Nanobody substitutions against a Streptomyces lipoprotein

Target, a Streptomyces lipoprotein (possibly a single domain of it): MTAACAALLVATSGSAQAASWDFKNIQQNETLNEGPVIGSAKWTDAGDKLTVCDKRADGKSVAVYVVNRHGHKVLLKVRALSKGKCASGTKDLDENKTYEWWVSHGNDGDDLIKISKP

Starting nanobody, numbered sequentially along the chain rather than by an antibody scheme: QVQLVESGGGVVQTGDSLMLSCTVSGHTSDAVYMGWFRQTPRKQREFVAAIVRRNDGTIYGNSVKGRFTVSRDNAKNMVYLRMNSLKPEDTAVYFCAVITVTDSGGSRPGYSFYWGQGTQVTVSS

Co-folded model of the target and the binder:
């Protein structure tokens, strides 16, 4: 139940840390719950860092980009080029603003994967 | 809440065209996609087409690519599906859908679907 995660709960339950997210198994058509896993992405609030990894040998890269909520301007885009490769980038995002994180994969349609503050 | 009302269904002949409309009302600020699914009595609901809210990009199911076109009119809060070169296999109840992102807390993104009540399309051979 919760005992096995005591160390994790100590790190999270009393923490004043800003939110972060870590999606390990992003699908090709993630919003539609279809297709194979193509990659992973996480946002680490410490260091304001986006990390993206490619998990599929399909000749396409995996990228994640962030925009303001309802905005069109790409504020940061991180691209992992091929299976087993990861890339990172940083952007000083406003902790009081809501952002959208989107994934792109070759010519597939982009999927919105997260709406949140940093 | 999001409310969806489809219209434009009917009975047509093989090879005909038909346009479905969907009136979208309520709060759509968290929408990712607006689009269309279809269902026959013997099968699970099948993805047909969707439009990405952010940039109006379009996505189509393999069985309808090149024949169907999804579009929207933001001023009228409408989503459309134009269906050309209809086949008997396209016979189904067509549902308008809005898909929103939710906080899953897990290792995958979370999504919620809002559905209309559906409109019947019947294609005679």
């Amino acid at each position: 139940m919760t005992a096995a995660c005591a160390a994790l709960l100590v790190a999270t339950s009393g923490s004043a840390q800003a939110a972060s997210w870590d999606f390990k198994n992003i699908q090709q058509n993630e919003t539609l719950n279809e297709g194979p896993v193509i990659g992973s992405a996480k946002w680490t609030d410490a260091g304001d860092k986006l990390t993206v990894c490619d998990k599929r040998a399909d000749g396409k890269s995996v990228a994640v980009y962030v925009v303001n909520r309802h905005g069109h301007k790409v504020l940061l885009k991180v691209r992992a080029l091929s299976k087993g490769k990861c890339a990172s980038g940083t952007k000083d995002l406003d902790e009081n603003k809501t952002y959208e994180w989107w994934v792109s994969h070759g010519n597939d349609g982009d999927d919105l994967i997260k709406i949140s503050k940093p | 809440q999001v409310q969806l009302v489809e219209s434009g269904g009917g009975v047509v002949q093989t090879g005909d065209s038909l346009m479905l409309s969907c009136t979208v009302s309520g709060h759509t600020s968290d929408a990712v996609y607006m689009g269309w699914f279809r269902q026959t009595p013997r099968k699970q609901r099948e993805f047909v087409a969707a439009i990405v809210r952010r940039n109006d990009g379009t996505i189509y199911g393999n069985s309808v690519k090149g024949r169907f076109t999804v579009s929207r009119d933001n001023a009228k809060n409408m989503v459309y599906l134009r269906m050309n070169s209809l086949k008997p296999e396209d016979t189904a109840v067509y549902f308008c859908a809005v898909i929103t992102v939710t906080d899953s807390g897990g290792s995958r993104p979370g999504y919620s679907f809002y559905w209309g009540q559906g409109t019947q399309v019947t294609v005679s051979s």

Nothing here is measured in a lab: the structures and outcomes are all computed predictions.

1. V32A in CDR1 increases predicted binding over the starting design. The valine packs against target T31 and L112, while alanine keeps only L112. Nearby, the backbone of binder S29 gains a hydrogen bond to target H70. A smaller side chain may let the loop settle more comfortably, which would make up for the lost packing. This variant becomes the template.

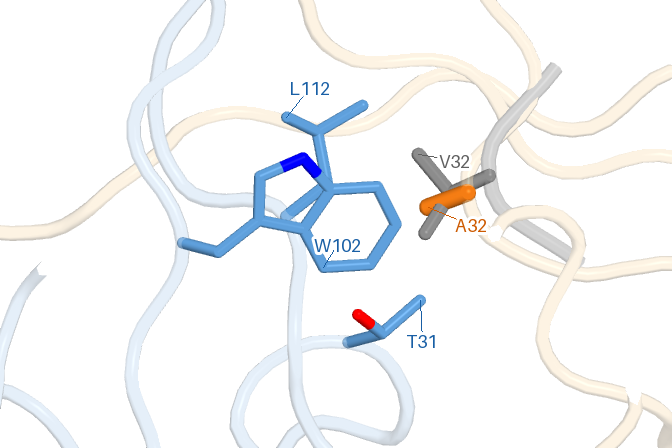
V32A beside target T31, W102 and L112, with the old side chain gray, the new one orange and target residues blue. Dashes in these pictures mark polar contacts in a single prediction; the discussion ignores those that don't recur across predictions.

2. With R54F in CDR2, predicted binding goes down relative to the template. The arginine lies against target Y65, H72 and W102 and hydrogen-bonds to the backbone of G71 and H72. Phenylalanine keeps that packing and adds target V67, but it has no polar group to offer the backbone. The site looks hydrophobic, yet it seems to prefer a flexible chain with a charged, hydrogen-bonding tip. R54 stays.

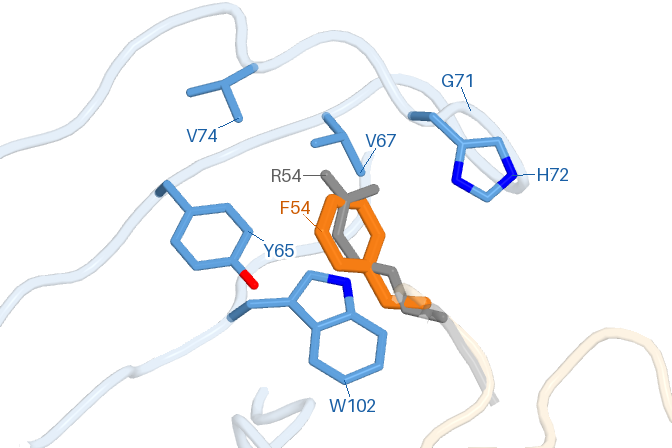
R54F with target Y65, V67, G71, H72, V74 and W102.

3. The D103L variant, in CDR3, is predicted to bind worse than the template. The aspartate forms a salt bridge with target K114, whereas leucine packs on target I115 instead. Binder R108 also loses its hydrogen bond to target N33. In this pose, a hydrophobic contact is apparently a poor trade for the charge pair, so the substitution is dropped.

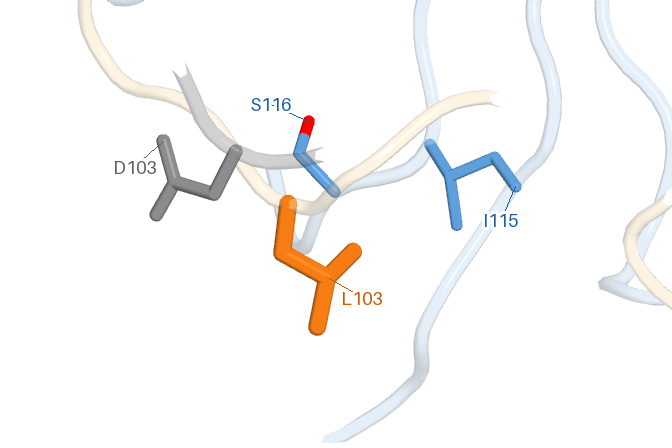
D103L near target I115 and S116, with the old binder overlaid on the new pose.

4. Modeling Y111M in CDR3 suggests that it impairs binding. The tyrosine packs against target E30 and T31, in a helical stretch, and hydrogen-bonds to the backbone of target L112, in a strand. Methionine preserves the packing but not the hydrogen bond. The likely lesson is that tyrosine is more than filler here, since its rigid ring holds a hydroxyl where the target backbone can use it. The template keeps Y111.

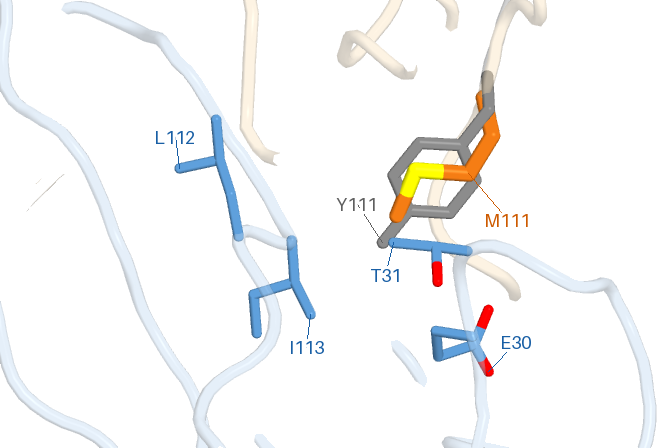
Y111M with target E30, T31, L112 and I113.

5. For D30N in CDR1, the predicted change in binding is essentially none. The salt bridge to target R69 becomes a hydrogen bond, and packing on target I115 persists. A neutral polar partner therefore seems enough for R69. The bond from binder S29 to target H70 disappears at no clear cost, so it probably does not explain the benefit of V32A by itself. The template is unchanged.

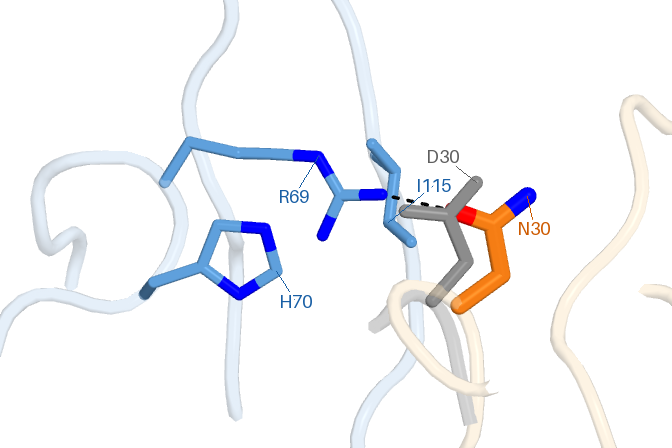
D30N with target R69, H70 and I115.

6. R108Y in CDR3 leaves predicted binding flat against the template. The arginine packs on target N25, hydrogen-bonds to Q27 and N33, and forms a salt bridge with E30. Tyrosine simply packs on N25 and Q27. Meanwhile, binder S29 trades its backbone bond to target H70 for a hydrogen bond to R69. Exposed polar contacts compete with water, which may be why such a rich-looking network proves replaceable. With nothing gained, R108 stays.

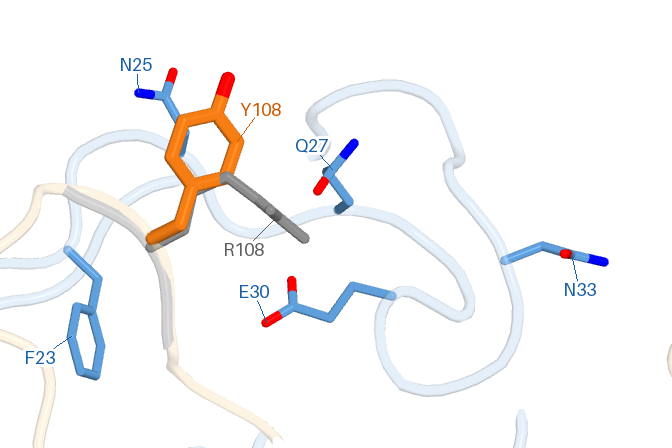
R108Y with target F23, N25, Q27, E30 and N33.

7. Compared with the template, the R54Y variant is predicted to bind far worse. Tyrosine retains the packing on target Y65, H72 and W102 and even the hydrogen bond to the H72 backbone, losing only the bond to G71. The contacts do not explain why it fares worse than phenylalanine. Both rings lack arginine's charge, flexibility and bond to G71, and a hydroxyl is evidently no substitute. It is not carried forward.

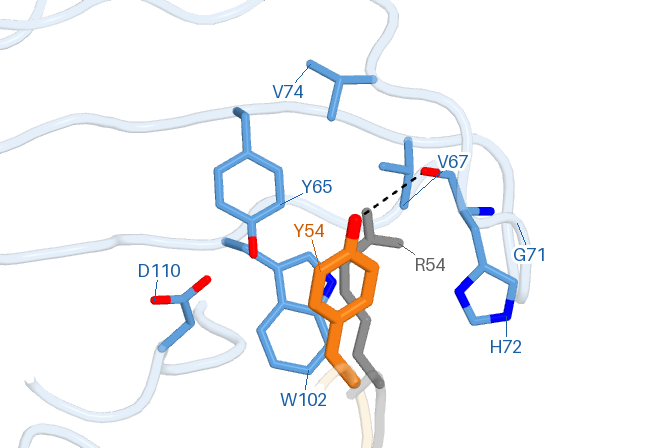
R54Y with target Y65, V67, G71, H72, V74, W102 and D110.

8. Next is Y111L, which in the model appears to impair binding severely. Leucine touches only target T31, giving up both the packing on E30 and the hydrogen bond to the L112 backbone. As with methionine, hydrophobicity alone seems unable to replace the tyrosine, and leucine's shorter reach may add to the cost. Y111 stays.

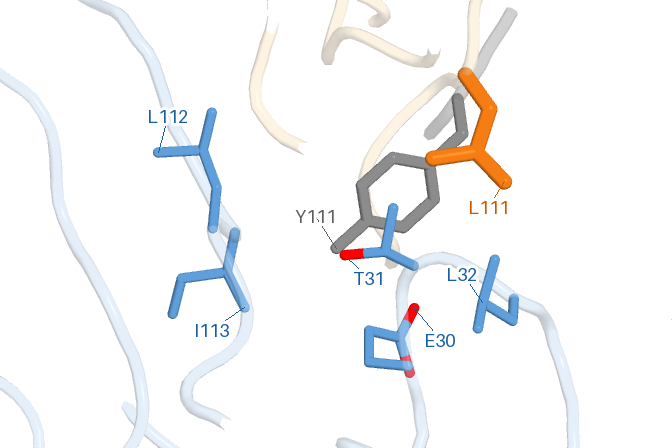
Y111L with target E30, T31, L32, L112 and I113.

9. Y111P gives a decrease in predicted binding. Like leucine, proline keeps only target T31, but here the effects spread. Binder F47, V52 and I59 gain packing on target E34, G109 and N29, respectively. Binder R53 and D103 lose their salt bridges to target E100 and K114, and binder S107 loses its backbone pairing with target K24. The new packing might be why the drop is smaller than with leucine. What all these replacements share is the missing bond to the L112 backbone, and the template again keeps its tyrosine.

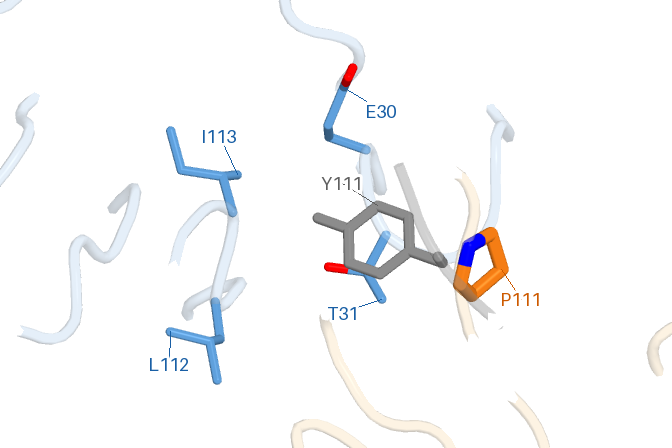
Y111P with target E30, T31, L112 and I113.

10. With F113S in CDR3, predicted binding is level with the template. The phenylalanine only grazes target T31, and serine makes no persistent contact with the target. That fits a position at the edge of the interface, where the ring contributes little directly. The substitution is not kept.

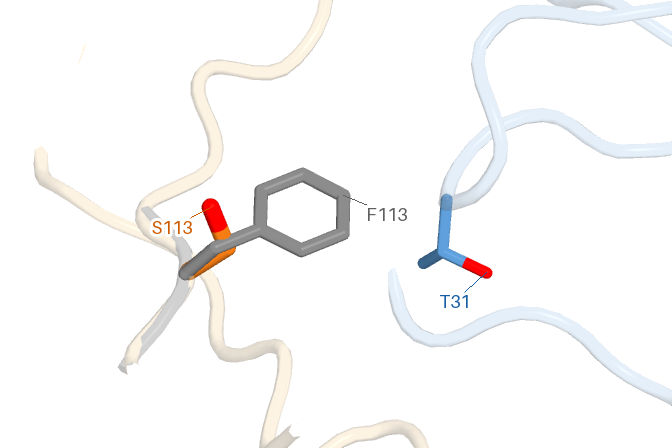
F113S near target T31.

11. The D103Y variant is predicted to be far worse at binding than the template. Aspartate's salt bridge to target K114 cannot form with a neutral ring, and the variant yields no reliable pose, so its new contacts cannot be read. Together with D103L, this suggests that a larger, uncharged side chain suits the position poorly, though charge and size are not separated. D103 stays.

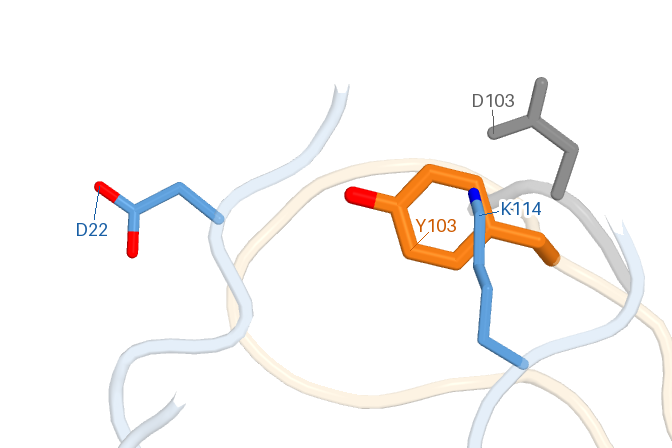
D103Y with target D22 and K114.

12. F113L, as modeled, weakens binding. Leucine loses the glancing contact with target T31 and makes no lasting one of its own, while binder V52 gains packing on target G109. Serine loses the same contact without penalty, so the contacts do not account for this result. The template retains F113.

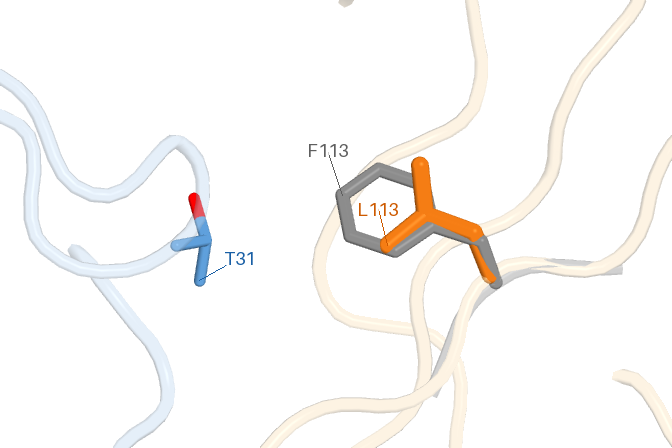
F113L near target T31.

13. V101A in CDR3 brings a large increase in predicted binding. The valine packs along target L112, I113 and K114. With alanine the pose shifts, and the backbone at this position hydrogen-bonds to target R69. Binder Y33, F47 and V52 gain packing on target L32, N33 and G109, respectively. In exchange, binder A32 leaves target L112, and the salt bridges from binder R53 to target E100 and from binder D103 to target K114 are lost. A reasonable inference is that the branched valine, despite its own packing, holds the nanobody out of a better overall fit. The K114 salt bridge is evidently dispensable in this new pose. V32A/V101A becomes the template.

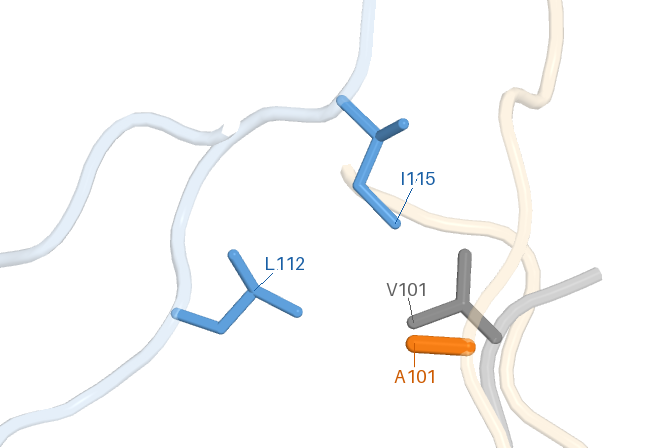
V101A near target L112 and I115, with the old binder overlaid on the new pose.

14. N55G in CDR2 sends predicted binding sharply down from the new template. The asparagine hydrogen-bonds to target D110, in a loop, and glycine holds no regular contact. Binder Y33, F47 and I59 also lose packing on target L32, N33 and N29, respectively, while the salt bridge from binder R53 to target E100 returns. This partly reverses the contact changes seen with V101A, so N55 may help hold the shifted pose. Glycine's extra backbone freedom could contribute too. N55 stays.

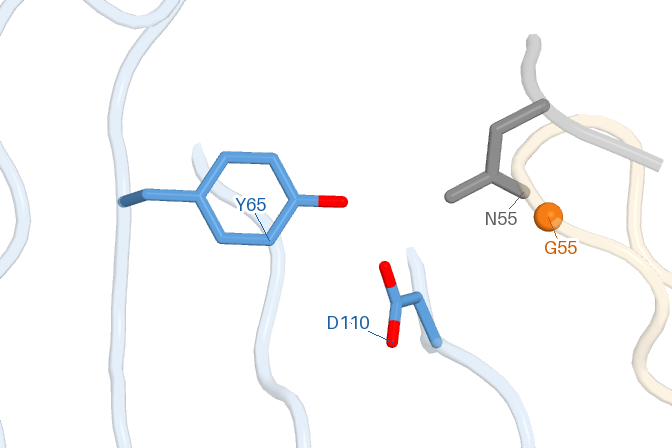
N55G with target Y65 and D110.

15. The G106R variant, in CDR3, is predicted to bind about as well as the template. Glycine makes a backbone hydrogen bond to target K114, whereas arginine only brushes target S20, W21, F23 and K114. There appears to be room for a long side chain, but no firm partner for it. The template keeps G106.

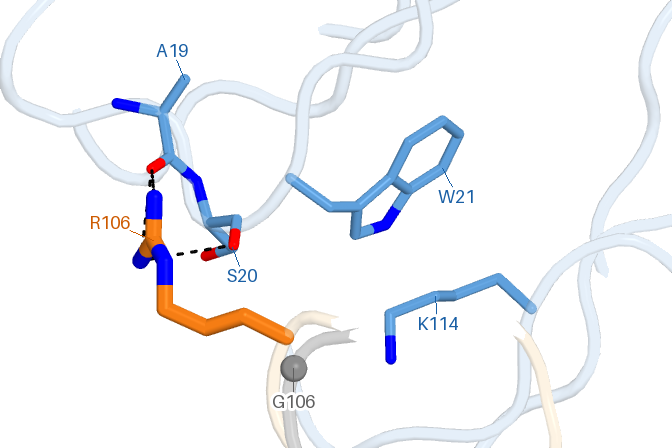
G106R with target A19, S20, W21 and K114.

The best design overall is V32A/V101A, which has a confidently modeled interface and is predicted to bind far better than the starting nanobody: QVQLVESGGGVVQTGDSLMLSCTVSGHTSDAAYMGWFRQTPRKQREFVAAIVRRNDGTIYGNSVKGRFTVSRDNAKNMVYLRMNSLKPEDTAVYFCAVITATDSGGSRPGYSFYWGQGTQVTVSS

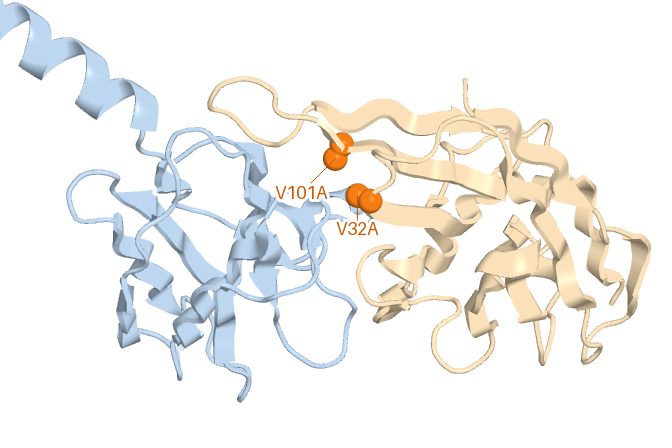
The final complex, with the target pale blue, the binder pale orange and the side chains that differ from the start as orange spheres.

For this target, the predictions favor a binder that covers the T31/L32 helix, the Y65/W102 surface and the strand from L112 to I115, with hydrogen bonds to the target's exposed backbone. The best-supported binder residues are Y111, which packs on target T31 and bonds to the L112 backbone; R54, which lies across target Y65 and W102 and bonds to the G71 and H72 backbone; and N55, which bonds to target D110. Binder Y33, F47, V52 and P109 supply further packing in the final model, but they are untested by substitution.

At binder positions 32 and 101, the predictions favor small side chains, with alanine beating valine at both and by a wide margin at 101. Binder position 30 accepts aspartate or asparagine opposite target R69, and position 108 accepts arginine or tyrosine, although both are tested only before the pose shift. Position 106 tolerates arginine without benefit.

The predictions argue against aromatic replacements for binder R54, nonpolar replacements for Y111, glycine at 55 and, for unclear reasons, leucine at 113. Bulky uncharged residues at 103 are also disfavored, at least in the earlier pose. Above all, they favor the fit of the whole interface over any one salt bridge or hydrophobic contact.